The surface covered here, on the enzyme acylphosphatase, consists of a loop with exposed backbone, the start of a helix carrying an arginine and two histidines, and neighbouring strand and loop residues. The binder is a 66-residue minibinder that lays its first helix across this patch.

Target sequence: MKIRVTAVIRGLVQGVAFRHHTAQQAALNGVAGWVRNRPDGSVEACFEGEEGDVHAQLEWCRRGPAAARVEAVDWREEPYTGECTGFRIRYDHD

Starting binder: SKAERARIALELLIEIDQLETRIERFVYIAKENRGNGEIRRTALAIVRVLKRERRVVERMLEEVLR

The two are predicted to dock like this:
């Protein structure tokens, strides 16, 4: 079953290549979506794909790359849209 | 060595992410100061410099991964 989730990752997660490793991991898990930095220091992501693959991606987010210190991952399921055709880093405040 | 190249690539990627984060913060400053031309212009000038620095580091990463 295909699902869509939005997640907020908190901790020491900006400036540690979190977004780049998230994209790499998403490609390995076959998960579409996006990831971005928020102004409050957190990382926000959207993941779309098979339920098991999306949950594997969320579990990875709890660990993060070696340079990160993940303190919390809060996520919620949203209606699946299929609008994402790959995985990309967003620079919405660029 | 393969291990050394991997370490260098990770360091460059972290630097890119730090530059991207700083760019985003100064773009945010410019947007929050639309009514103050001096602050907005200064923030955008900093963004331009940071984007140039990011391009340099991106090229270095490309060379390491070649």

All the structures are modelled, so read every effect on binding as a prediction, not a measurement.

The first variant puts methionine in place of Ile14 and leucine in place of Glu24 on that helix. Ile14 only grazes the target, while Glu24 forms a salt bridge with the target's Arg19, hydrogen-bonds to its Asn37 and rests against its His93. The pair appears to impair predicted binding severely, and no reliable bound arrangement emerges. Losing the glutamate's polar contacts is a plausible cause, but the two changes can't be separated.

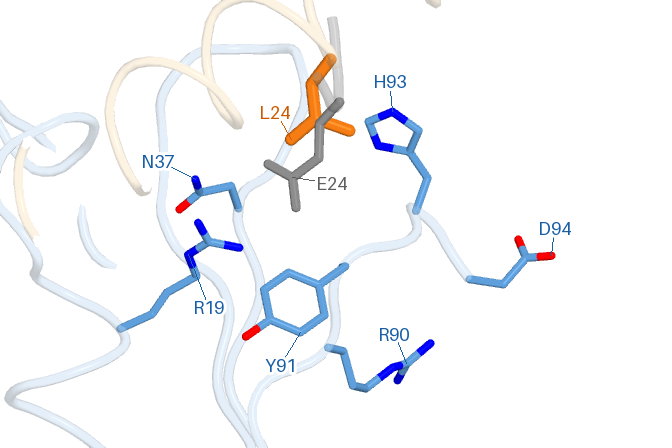
Leucine (orange) in place of binder Glu24 (gray), with target residues including Arg19, Asn37 and His93 in blue. The close-ups each come from a single predicted structure, whose polar contacts are dashed; some don't hold up in repeat predictions, and the text doesn't count them.

Next comes serine in place of binder Leu10, which brushes target His21. Predicted affinity, with the running best as reference, is maintained. Serine makes no lasting contact, though binder Ile14 settles against target Val16. The leucine probably contributes little, and the starting design stays.

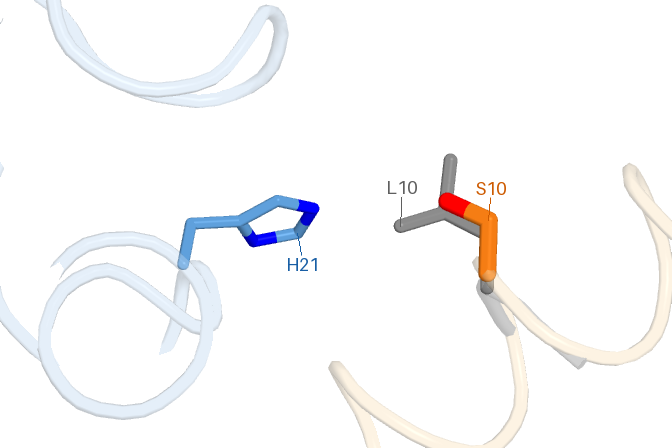
Serine in place of binder Leu10, beside target His21.

Tyrosine in place of binder Thr21 alters a residue that hydrogen-bonds to target Asn37. The modelled interaction loses a great deal of strength against the running best. The binder has no dependable placement, perhaps because the ring is too large for the middle of the interface.

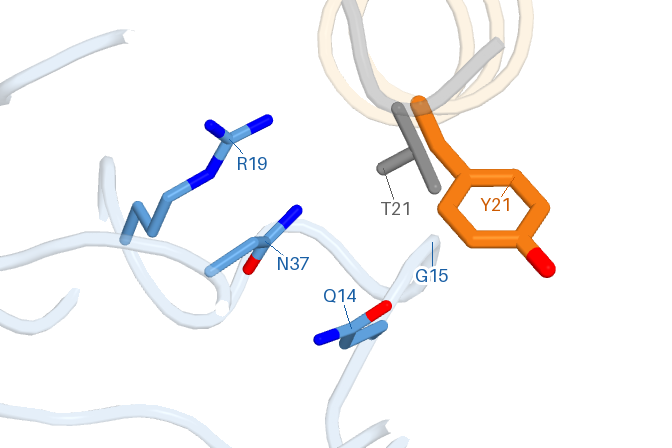
Tyrosine in place of binder Thr21, with target Gln14, Gly15, Arg19 and Asn37.

Now take glutamine in place of binder Glu20, which pairs with the target's Arg19, hydrogen-bonds to its His20 and Tyr91, and lies against that tyrosine. For this change, predicted binding is higher, making it the running best. Glutamine keeps only the Tyr91 packing, while binder Asp17 and Glu24 stop packing against target His20 and His93, respectively. These losses don't explain the gain, though removing a charge between two other binder carboxylates may ease repulsion.

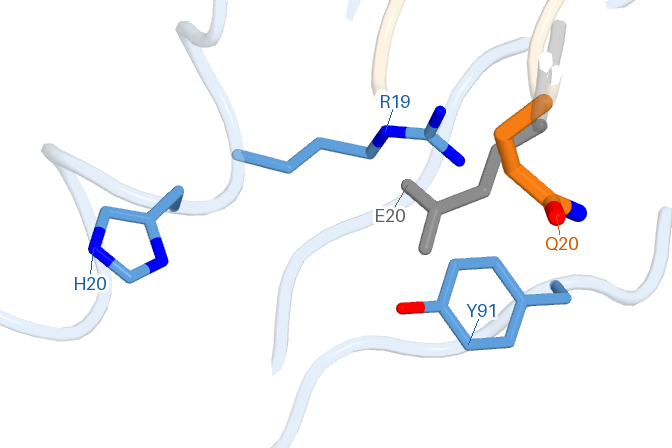
Glutamine in place of binder Glu20, with target Arg19, His20 and Tyr91.

The next variant combines tyrosine in place of binder Leu13, which sits against target Ala17 and His20, with methionine in place of Gln20, the partner of target Tyr91. Computed affinity stands far below that of the running best. Methionine still reaches Tyr91 and binder Ile14 meets target Val16, but the new tyrosine contacts only His20. The ring may fit poorly, although either change could be responsible.

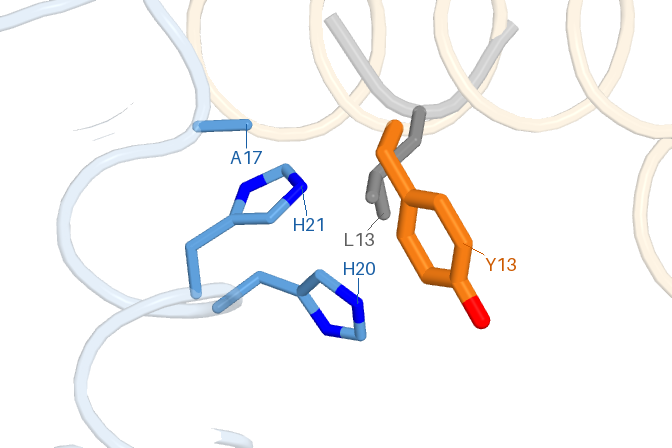
Tyrosine in place of binder Leu13, with target Ala17, His20 and His21.

Consider asparagine in place of binder Asp17. The aspartate nestles against the target loop, hydrogen-bonding to the backbone of Gly15, Val16 and Ala17, and forms a salt bridge with target Arg19. The change appears to impair modelled binding greatly, leaving no trustworthy complex. Since asparagine is nearly the same size, the site probably needs a carboxylate, which can accept several backbone NH bonds while pairing with arginine.

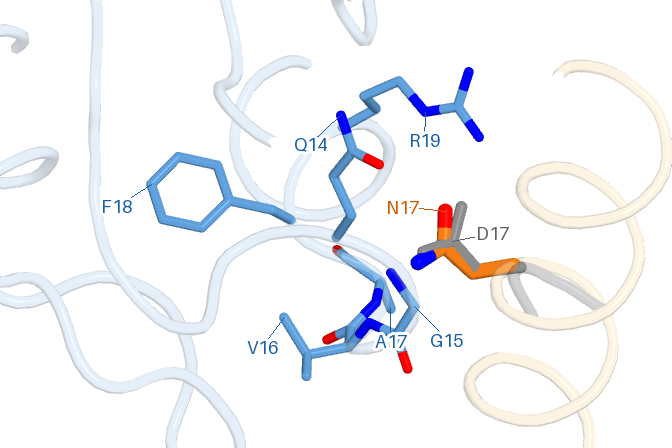
Asparagine in place of binder Asp17, overlaid on the earlier design's pose, with target Gln14 through Arg19.

Another variant has lysine in place of binder Leu13 and serine in place of Gln20. On the target, the leucine contacts Ala17 and His20, and the glutamine Tyr91. The predicted interaction loses much of its strength, and no clear binding geometry remains. A charge near target Arg19 and a shorter reach toward Tyr91 could both contribute.

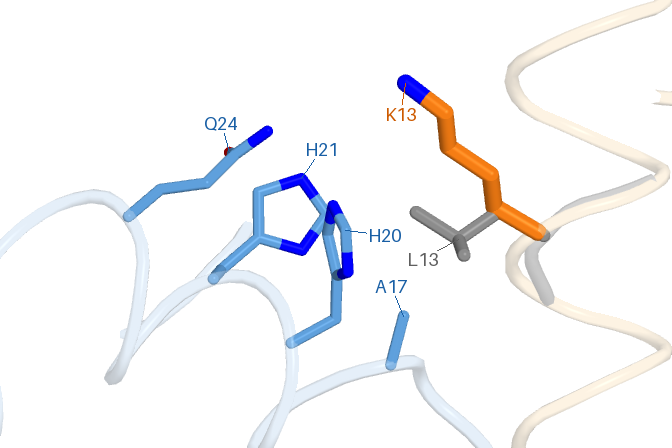
Lysine in place of binder Leu13, overlaid on the earlier design's pose, near target Ala17, His20 and His21.

Asparagine in place of binder Gln18 comes together with arginine in place of Glu38. Gln18 touches target Gly15 and hydrogen-bonds to its backbone, while Glu38, on the second helix, has no stable target contact. For this pair, computed binding is higher, and both changes carry forward. The asparagine only skims Gly15 and the arginine finds no steady partner. However, binder Ile14 now packs against target Val16, and binder Thr21 gains contact with target Gln14 and a bond to the Gly15 backbone. The shorter amide may let the helix seat better, but neither change is isolated.

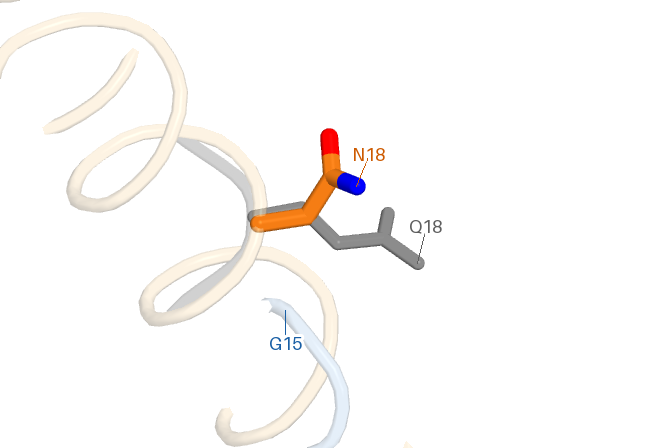
Asparagine in place of binder Gln18, beside target Gly15.

Alanine in place of binder Glu11 removes a side chain with no persistent target contact. Expected affinity stands level with that of the running best, which is kept. Alanine doesn't engage the target either, which probably explains the tolerance.

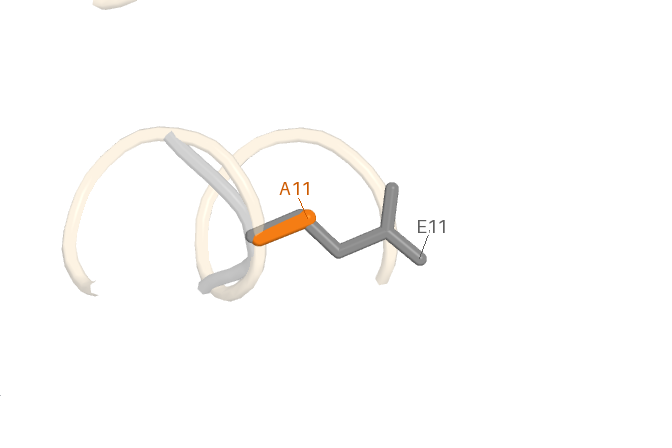
Alanine in place of binder Glu11, with no target residue close enough to draw.

Then comes histidine in place of binder Leu13 with tyrosine in place of Asp17. The leucine lies against target Ala17 and His20, and the aspartate holds the target's loop backbone and Arg19. Together the changes appear to impair predicted binding badly, and the binder can't be placed with confidence. Given the earlier asparagine result, losing the carboxylate may be enough, whatever the histidine does.

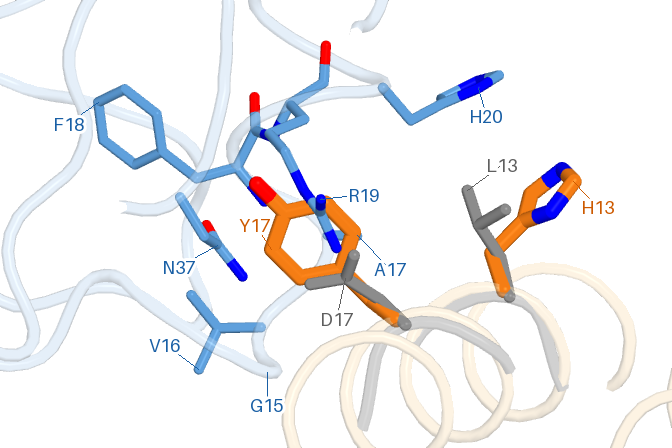
Tyrosine in place of binder Asp17 and histidine in place of Leu13, overlaid on the earlier design's pose, with target Gly15 through His20 and Asn37.

Glutamine in place of binder Glu15 neutralizes a residue without a regular partner on the target. Modelled affinity is maintained, and the change is not carried forward. Glutamine also lacks a partner, suggesting this charge matters little to binding.

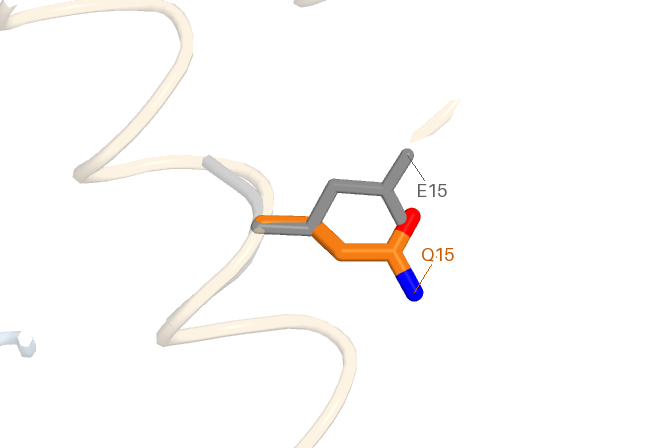
Glutamine in place of binder Glu15, with no target residue near enough to show.

Isoleucine in place of binder Asn18 changes a residue in only light contact with target Gly15. The computed interaction weakens sharply against the running best. Isoleucine does pack against Gly15, but binder Thr21 loses its bond to that glycine, and binder Leu13 leaves target Ala17. The branched side chain may prop the helix away from the loop, so that one added contact costs others.

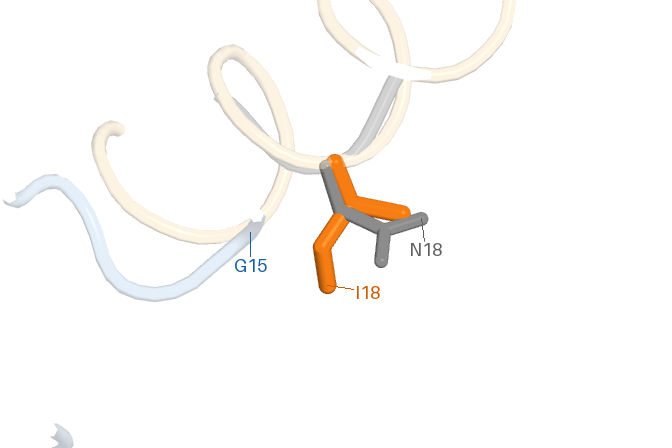
Isoleucine in place of binder Asn18, beside target Gly15.

Next is isoleucine in place of binder Glu24, which at this point bonds to target Arg19 and Asn37 and leans on Tyr91. For this variant, predicted binding is much lower, with no convincing bound structure. The likely reason is that a hydrocarbon can supply neither the salt bridge nor the hydrogen bond.

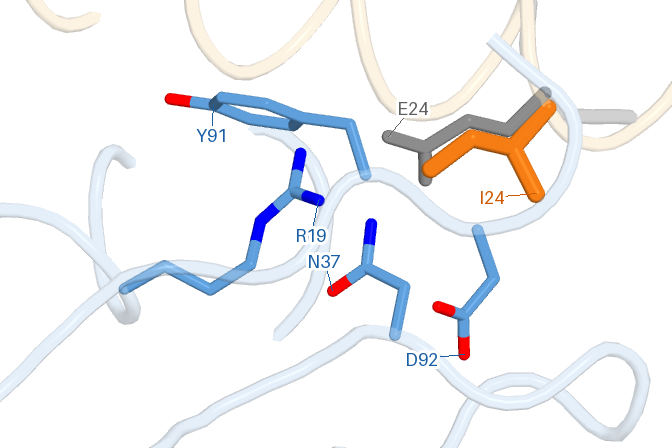
Isoleucine in place of binder Glu24, overlaid on the earlier design's pose, with target Arg19, Asn37, Tyr91 and Asp92.

Glutamate in place of binder Leu10 revisits the residue that grazes target His21. Predicted affinity stands above that of the running best, so the change is kept. Glutamate packs against His21 and hydrogen-bonds to it, although binder Leu13 loses target Ala17. It seems to combine the reach that serine lacks with the polar tip that leucine lacks.

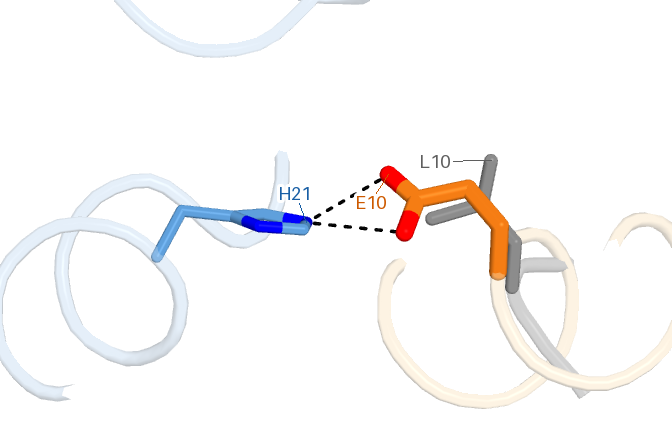
Glutamate in place of binder Leu10, beside target His21.

Now consider tryptophan in place of binder Glu24, which still engages the target's Arg19, Asn37 and Tyr91 and lies near its similarly charged Asp92. The change appears to impair computed binding heavily, and the binder's position becomes uncertain. Any relief of repulsion is presumably outweighed by lost polar bonds and added bulk.

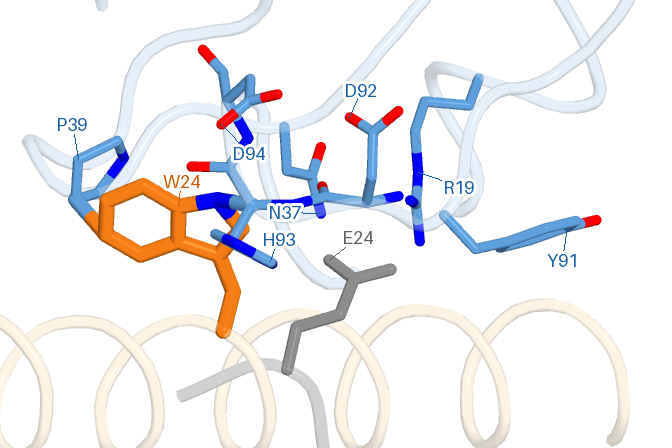
Tryptophan in place of binder Glu24, with target residues including Arg19, Asn37, Tyr91 and Asp92.

Serine in place of binder Gln20, this time alone, shortens the side chain resting on target Tyr91. Expected affinity decreases relative to the running best. Serine scarcely reaches target Arg19 or Tyr91, so length seems to matter. The drop is milder than when serine came with lysine at position 13, hinting that the lysine added harm, though the backgrounds differ.

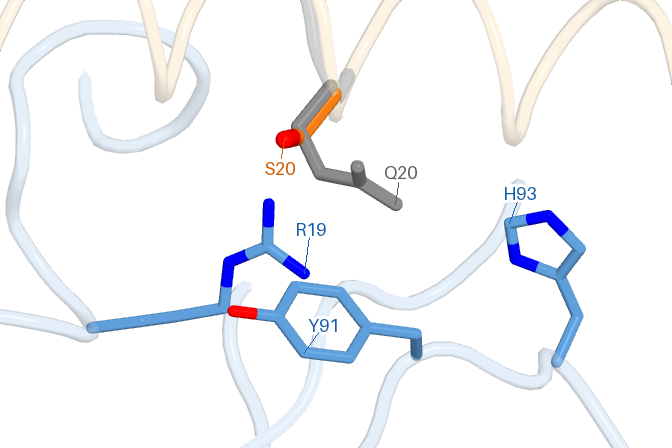
Serine in place of binder Gln20, with target Arg19, Tyr91 and His93.

Histidine in place of binder Glu10 is paired with aspartate in place of Glu24. On the target, the first glutamate bonds to His21 and the second engages Arg19, Asn37 and Tyr91. The modelled interaction loses a great deal of strength, leaving no well-defined complex. Aspartate keeps the charge but may fall short of its partners, and the histidine could share the blame.

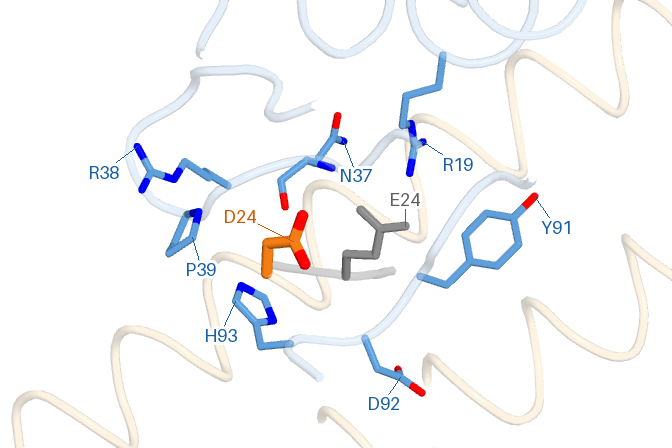
Aspartate in place of binder Glu24, with target residues including Arg19, Asn37 and Tyr91.

The best design overall has glutamate in place of Leu10, asparagine in place of Gln18, glutamine in place of Glu20 and arginine in place of Glu38. It is predicted to bind far better than the start, with a confidently modelled interface.

Final binder: SKAERARIAEELLIEIDNLQTRIERFVYIAKENRGNGRIRRTALAIVRVLKRERRVVERMLEEVLR

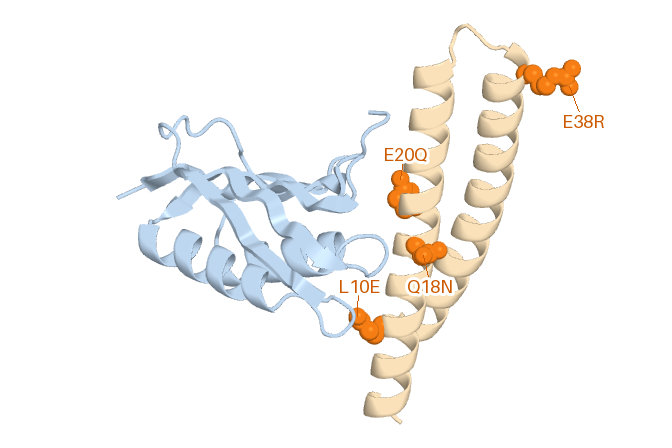
The whole final complex, with the target pale blue, the binder pale orange and side chains that differ from the start as orange spheres.

For this target, the predictions favor a helix carrying two acids: binder Asp17 for the target's loop backbone and Arg19, and binder Glu24 for its Arg19 and Asn37. Between them, they favor a compact threonine at 21 bonding to target Gly15 and Asn37, a long neutral glutamine at 20 against target Tyr91, and probably a small polar residue at 18. A glutamate at 10 extends the interface to target His21. Around these, binder Leu13, Ile14, Val27 and Tyr28 supply largely nonpolar packing against target His20, Val16, His93 and Pro39, respectively, and binder Arg25 hydrogen-bonds to target Gln14. Binder positions 11 and 15 look tolerant. The predictions argue against replacing either central acid, putting a large ring at 21 or a branched hydrophobe at 18, or shortening 20. Leu13 seems worth keeping too, although it is only ever changed alongside another residue.